# Minibinder swaps against an Activator of Hsp90 ATPase homologue

The target was the bacterial Activator of Hsp90 ATPase homologue 1/2-like C-terminal domain-containing protein.

Target sequence: MNAVAQVVAKAEMLIRRPIAEVFEAFVDPAITARFWFSRGDARLEAGKRLRWHWDMYGVSQEIEVKDLQTNRRILIEWPNGDSNPSQVEWLFEELPGAGTFVSIRNSGFVGTPEEVIPRVVDATEGFTLVLAGLKACLEHGIALNLVADRFPRGLDG

Starting binder: GPTTEREQAEYFIRALEAIDPRYFTAREAEALELLKRKFARNTITFMDLARLIRLYQVVKARE

Computed backbone of the complex, before any changes:
Amino acid sequence: MNAVAQVVAKAEMLIRRPIAEVFEAFVDPAITARFWFSRGDARLEAGKRLRWHWDMYGVSQEIEVKDLQTNRRILIEWPNGDSNPSQVEWLFEELPGAGTFVSIRNSGFVGTPEEVIPRVVDATEGFTLVLAGLKACLEHGIALNLVADRFPRGLDG
Amino acid sequence: GPTTEREQAEYFIRALEAIDPRYFTAREAEALELLKRKFARNTITFMDLARLIRLYQVVKARE
Repeated sequence: MNAVAQVVAKAEMLIRRPIAEVFEAFVDPAITARFWFSRGDARLEAGKRLRWHWDMYGVSQEIEVKDLQTNRRILIEWPNGDSNPSQVEWLFEELPGAGTFVSIRNSGFVGTPEEVIPRVVDATEGFTLVLAGLKACLEHGIALNLVADRFPRGLDG
Repeated sequence: GPTTEREQAEYFIRALEAIDPRYFTAREAEALELLKRKFARNTITFMDLARLIRLYQVVKARE
């Protein structure tokens, strides 16, 4: 039994831009760094391991790209403490006349509820901030610095 | 070398513990104790690591 392994962090948002532009914003680290991490080693490419850097916090994270389907899907593995990596999946859907609906799901968490719930809560918040920053960036040309501004004092609050 | 969320958290917790307590506000001291409890229970998240490092930067700047 592993009811906790079925818990999924999810963030979704309509981005009022063409699907190729929205997809590319997550593939090209020069674009992604405008709203999420501060730099990435390379473009996403299926089967590759890459490092993302949040220089505003002095941390970095290696991720592995598992699947990349142009304008449809990105799947990566994200480290999950001492457990097997969690998975992060982007799905992209064109909504005719409106733009691109982006769904980000982080799943595969393993552990006790005490271990898993905070990771799910944090991932939900984190990816929601990422989508909000993306929306500001692509639709309005505005850098909101949401990632850096979440913990300006290192405190919750 | 390899640097996991847990290894980085340990490093910054020890670094914060080495700073004289008078450089901490009450809220900052409480935050450190909370993060130490999360570290001990193996519940530190990537977001918690970001909190910990920023806390270090803020407190260290006063030293």

All structures and outcomes here were computed predictions, not lab measurements.

## Asn42→Asp

The binder's loop residue Asn42, which grazed the target's Asp82 and Glu115, became Asp. In silico, affinity declined relative to the starting design, which remained the baseline. The mutant had no reliable placement on the target, possibly because those two acids repelled the new negative charge.

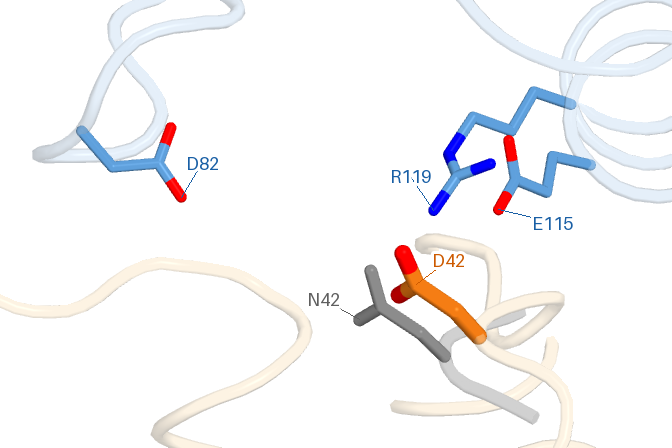
Asn42→Asp, with the old side chain in gray, the new one in orange, and target Asp82, Glu115 and Arg119 in blue. Throughout, dashed lines are the polar contacts of just the one model drawn; the description keeps to bonds found in a majority of the models.

## Arg51→Gly

Arg51, in the binder's third helix, lay against target Phe151 and Asp156. Following its swap to Gly, the target was predicted to be bound far worse than by the baseline. No convincing complex emerged. Gly probably cost both helix stability and a long, positive side chain suited to that aromatic and acidic patch.

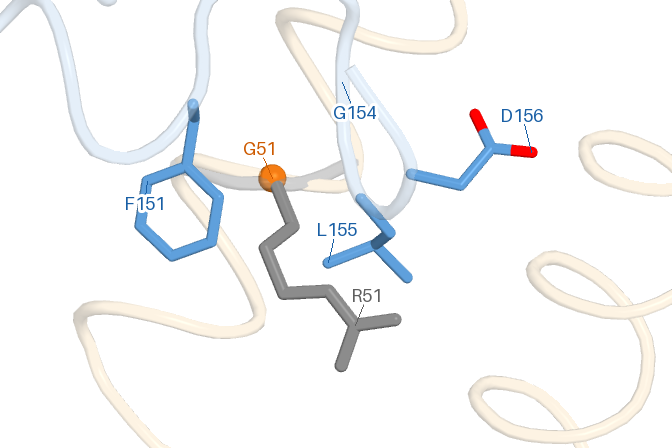
Arg51→Gly beside target Phe151, Gly154, Leu155 and Asp156.

## Asn42→Phe

This mutant put Phe at binder position 42, on the fringe of target Asp82 and Glu115. With the swap applied, predicted binding went down. The binder's placement was uncertain. Since Asp also lost ground, the loop may prefer a small, neutral, polar residue.

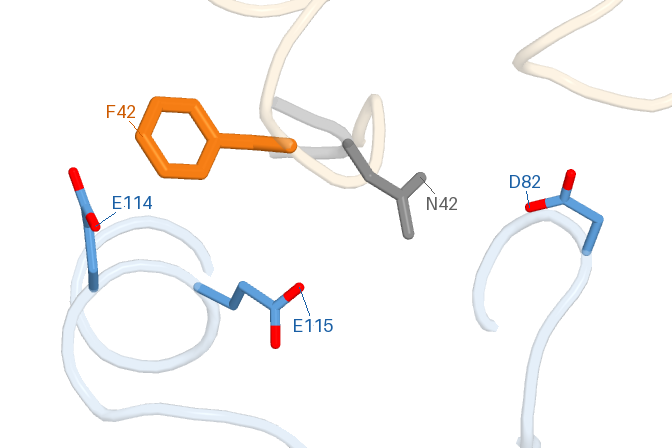
Asn42→Phe near target Asp82, Glu114 and Glu115.

## Ala26→Glu and Ile44→Phe

Ala26, in the binder's second helix, had no lasting target contact, while loop residue Ile44 hydrogen-bonded through its backbone to target Arg119. With Glu26 and Phe44 present, the modelled hold tightened, and this mutant became the baseline.

Glu26 still made no steady contact, and Phe44 kept the backbone bond. Binder Asn42 gained a hydrogen bond to target Glu115 as binder Thr43 lost its packing there. The loop may have resettled, but neither swap could be credited alone.

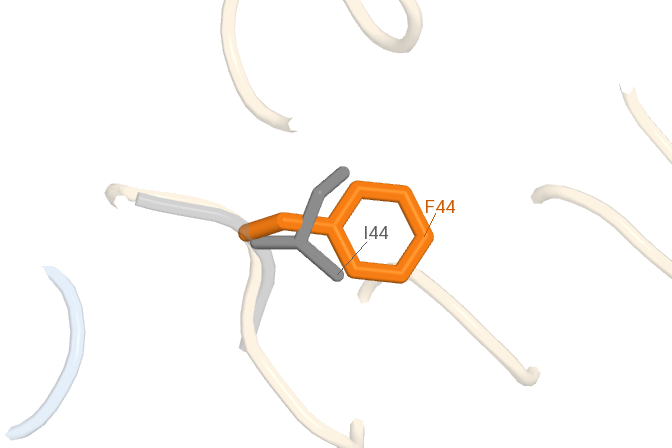
Ile44→Phe, with no target residue near enough to draw.

## Ala50→Leu

Ala50, in the binder's third helix, touched target Tyr57. When the binder carried Leu there, its computed affinity rose, and the swap joined the baseline. Leu50 reached both Tyr57 and Phe151 of the target, and binder Arg54 gained a hydrogen bond to the backbone of target Ala148. The larger hydrophobic side chain likely filled space between the two rings.

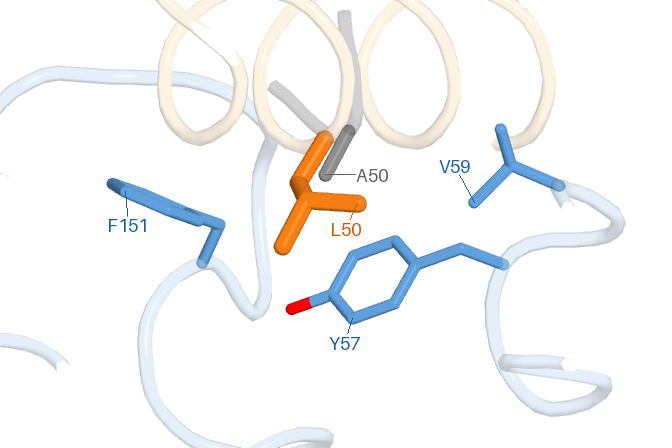
Ala50→Leu among target Tyr57, Val59 and Phe151.

## Arg41→Pro and Phe46→Ile

The binder's second-helix Arg41 formed a salt bridge with target Glu114, and its third-helix Phe46 nestled against target Trp54, Val59, Gln61 and Trp78. In silico, the Pro41/Ile46 mutant's affinity fell far below the baseline's. It found no dependable binding position. Pro removed a charge and may have distorted the helix, while Ile lacked the broad aromatic ring; either could have been responsible.

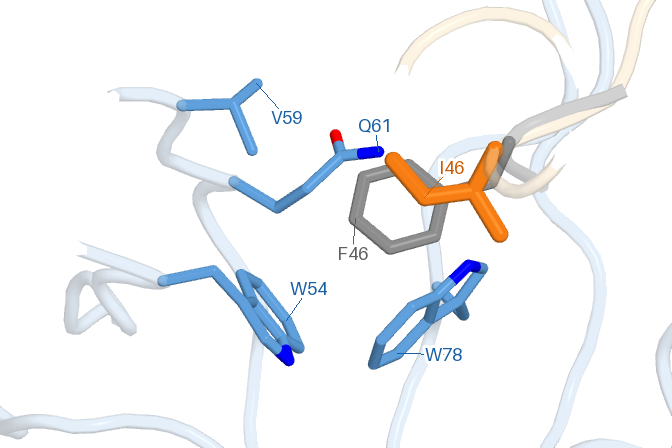
Phe46→Ile, laid onto the earlier design's pose, with target Trp54, Val59, Gln61 and Trp78.

## Glu5→Arg and Ala31→Glu

The binder's first-helix Glu5 hydrogen-bonded to the backbone of target Gly81, and its second-helix Ala31 brushed target Gly154 and Leu155. Following swaps to Arg5 and Glu31, the target was predicted to be bound worse than by the baseline.

Arg5 bonded to target Gln61, and Glu31 had no stable partner. Binder Arg54 gained packing on target Phe151, but binder Arg27 lost target Leu155 and Asp156, and binder Phe46 lost target Trp78. Those losses may have outweighed the gains.

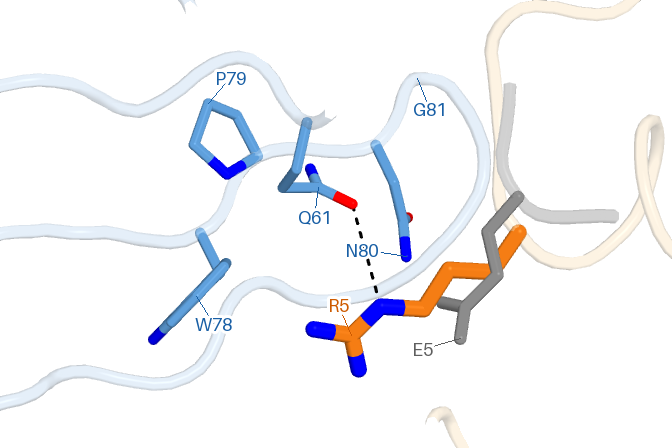
Glu5→Arg with target Gln61, Trp78, Pro79, Asn80 and Gly81.

## Glu5→Arg

Here only binder Glu5, the partner of target Gly81, became Arg. With that swap applied, predicted binding stayed about flat, and the baseline kept Glu. Arg5 hydrogen-bonded to the target's Gln61 and Pro79 backbone and rested on Gly81, apparently an even trade. This implicated Ala31→Glu in the previous decline, perhaps because it put an acid near target Asp156.

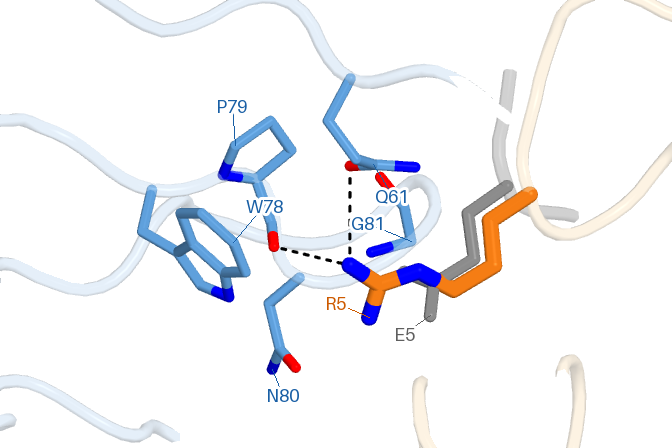
Glu5→Arg alone, beside target Gln61, Trp78, Pro79, Asn80 and Gly81.

## Leu50→Phe and Arg51→His

Both binder residues touched target Phe151, and Leu50 also met target Tyr57. With Phe50 and His51 present, the modelled hold loosened. Phe50 added target Trp54 and Val59, while His51 spread along target Gly154 to Asp156. However, binder Glu5 and Arg27 lost hydrogen bonds, and binder Ile53 left target Val59. The rings may have shifted the fit, though their effects could not be separated.

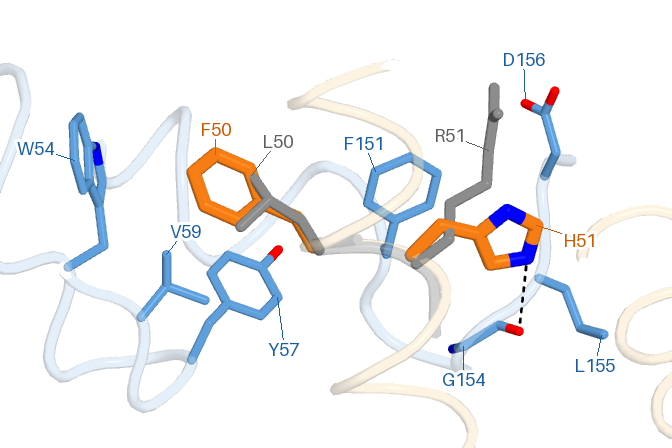
Leu50→Phe and Arg51→His with target Trp54, Tyr57, Val59, Phe151, Gly154, Leu155 and Asp156.

## Arg62→Lys

Arg62, near the end of the binder's third helix, made no persistent target contact. When the binder carried Lys instead, its expected affinity held roughly steady, and the swap was not kept. Lys preserved the charge and likewise engaged nothing, which probably explained the indifference.

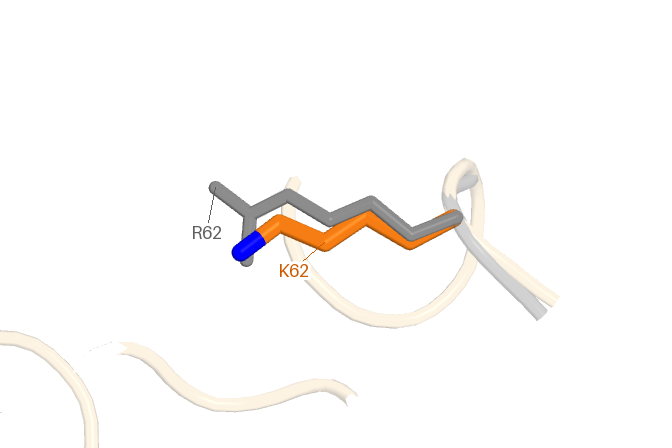
Arg62→Lys, with no target residue within drawing range.

## Arg51→Trp

Binder Arg51, resting on target Phe151, became Trp. In silico, affinity declined relative to the baseline. Trp51 kept that contact, added target Gly154 and Asp156, and bonded to the Gly154 backbone. Binder Arg54 traded its hydrogen bond to target Phe151 for packing and lost target Pro152. Together with the Gly and His mutants, this suggested that Arg's charge and flexibility mattered more than added contact.

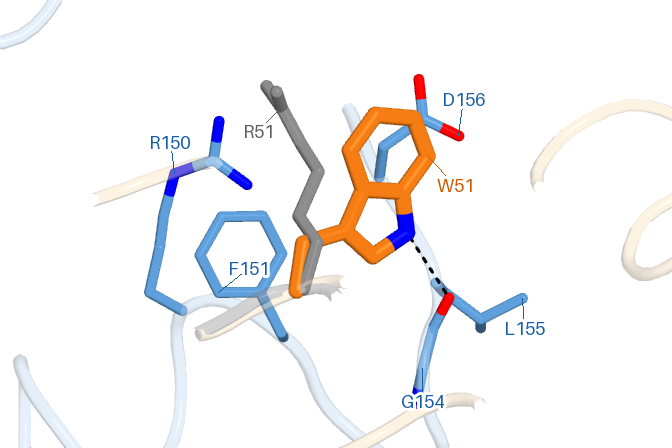
Arg51→Trp against target Arg150, Phe151, Gly154, Leu155 and Asp156.

## Gln57→Asp

Gln57, in the binder's third helix, skimmed target Met56 and Tyr57. Following its swap to Asp, the target was predicted to be bound less well than by the baseline. Asp57 made no steady contact, and binder Arg27 and Arg54 lost bonds to the target backbone at Asp156 and Ala148, respectively. Asp may have been too short, and it generally suits helices poorly.

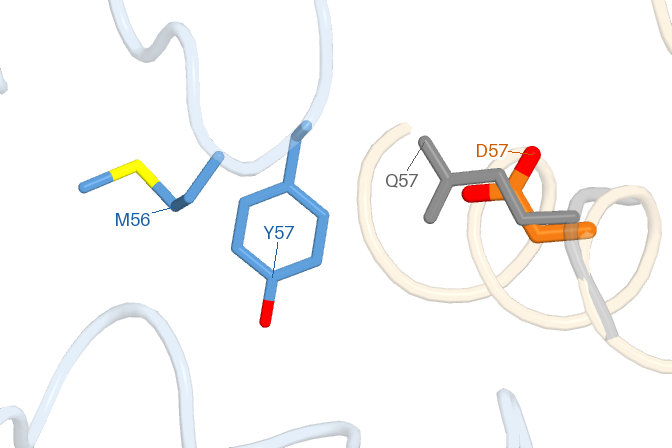
Gln57→Asp near target Met56 and Tyr57.

## Gln8→Glu and Val58→Arg

The binder's first-helix Gln8 lightly touched target Gly58, Val59 and Ser60, while its third-helix Val58 leaned on target Arg153. With Glu8 and Arg58 applied, predicted binding went down sharply. No trustworthy complex was modelled. Repulsion between the new Arg and target Arg153 was a plausible cause, but neither swap was tried alone.

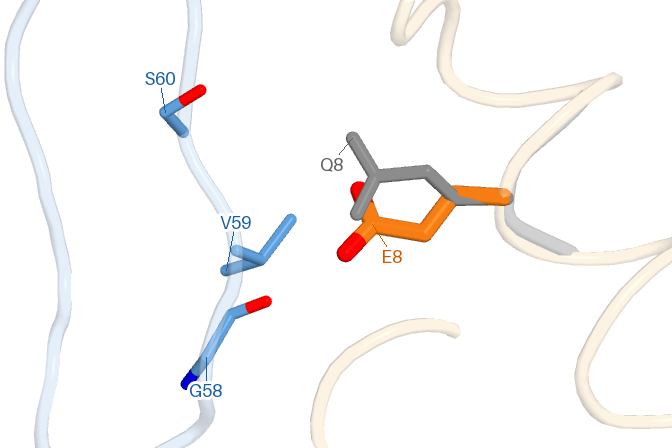
Gln8→Glu, laid onto the earlier design's pose, with target Gly58, Val59 and Ser60.

## Glu5→Val and Thr45→Lys

Binder Glu5 bonded to target Gly81. The binder's loop residue Thr45 sat against target Pro118, Arg119 and Asp122, hydrogen-bonding to the last. With Val5 and Lys45 present, the modelled hold loosened greatly, leaving the binder without a clear position. Position 5 had tolerated Arg, so suspicion fell on Lys45, perhaps too long for this close fit.

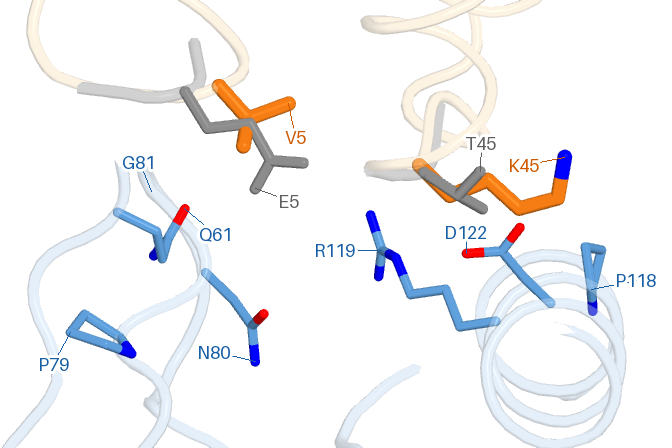
Thr45→Lys and Glu5→Val with target Gln61, Pro79, Asn80, Gly81, Pro118, Arg119 and Asp122.

## Pro2→Trp and Thr45→Val

Pro2, in the binder's opening loop, had no regular target partner, whereas binder Thr45 bonded to target Asp122. When the binder carried Trp2 and Val45, its computed affinity fell steeply. Its placement was again unresolved. Val resembles Thr in shape but lacks the hydroxyl, so that hydrogen bond likely mattered, although Trp2 could have contributed.

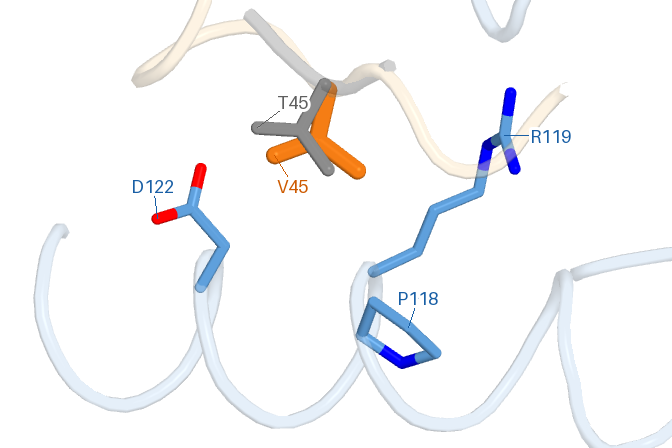
Thr45→Val beside target Pro118, Arg119 and Asp122.

## Pro2→Tyr and Met47→Lys

The binder's unengaged Pro2 became Tyr, and its third-helix Met47, lying across target Asp122, Glu125 and Phe151, became Lys. In silico, affinity dropped below the baseline's. Tyr2 reached target Arg51 and His53. Lys47 formed salt bridges with both acids but came close to target Arg150. That repulsion, or the cost of partly burying a charge, may have outweighed the bridges, though Tyr2's share was unknown.

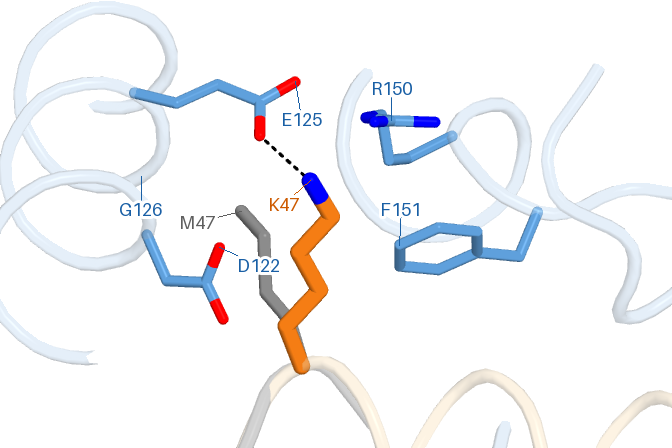
Met47→Lys among target Asp122, Glu125, Gly126, Arg150 and Phe151.

## Ile53→Ala

Ile53, in the binder's third helix, pressed against target Tyr57 and Val59. Following its swap to Ala, the target was predicted to be bound far better than by the baseline, and the swap was kept.

Ala53 touched only target Tyr57, while binder Leu50 took up target Val59. Binder Gln57 gained a hydrogen bond to the backbone of target Met56, and binder Glu5 lost its bond to target Gly81. Removing bulk probably let the helix settle closer.

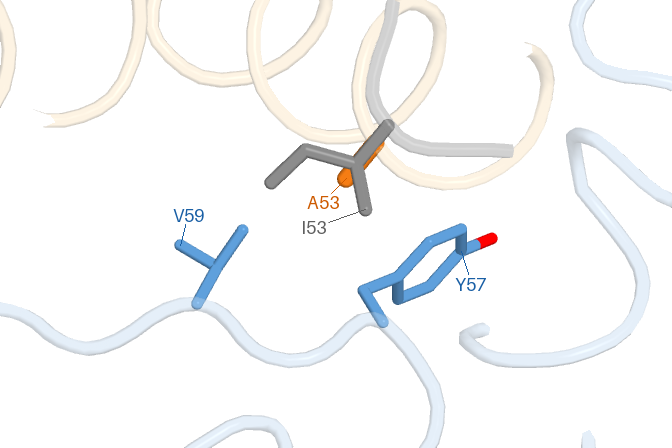
Ile53→Ala beside target Tyr57 and Val59.

## Ala26→Glu, Ile44→Phe, Ala50→Leu and Ile53→Ala together

The best design carried these four swaps and was predicted to bind far better than the start.

Final binder: GPTTEREQAEYFIRALEAIDPRYFTEREAEALELLKRKFARNTFTFMDLLRLARLYQVVKARE

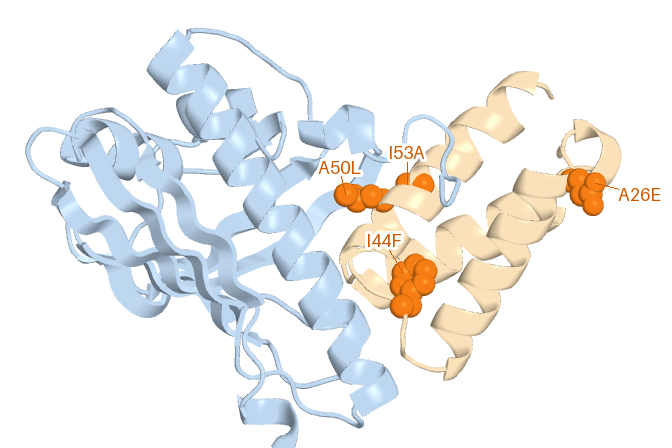
The final complex, with the target in pale blue, the binder in pale orange, and side chains changed from the start as orange spheres.

The predictions favored a closely fitted third helix on the binder: aromatic Phe46 against the target's Trp54 and Trp78, neutral Met47, medium-sized hydrophobic Leu50 between target Tyr57 and Phe151, and small Ala53. They also favored long, positive binder Arg51 beside target Phe151 and Asp156. Binder Arg54, never swapped, hydrogen-bonded to the target backbone. In the binder's preceding loop, they favored neutral, polar Asn42 near target Glu115 and, apparently, the Thr45 hydroxyl at target Asp122.

They disfavored Asp or Phe at binder position 42, Gly or Trp at 51, the bulk of Ile at 53, and Asp at 57. Paired swaps argued less firmly against Glu31, Pro41, Ile46, Lys47, Phe50, His51, Arg58 and replacing Thr45. Extra contacts alone did not ensure better predicted binding.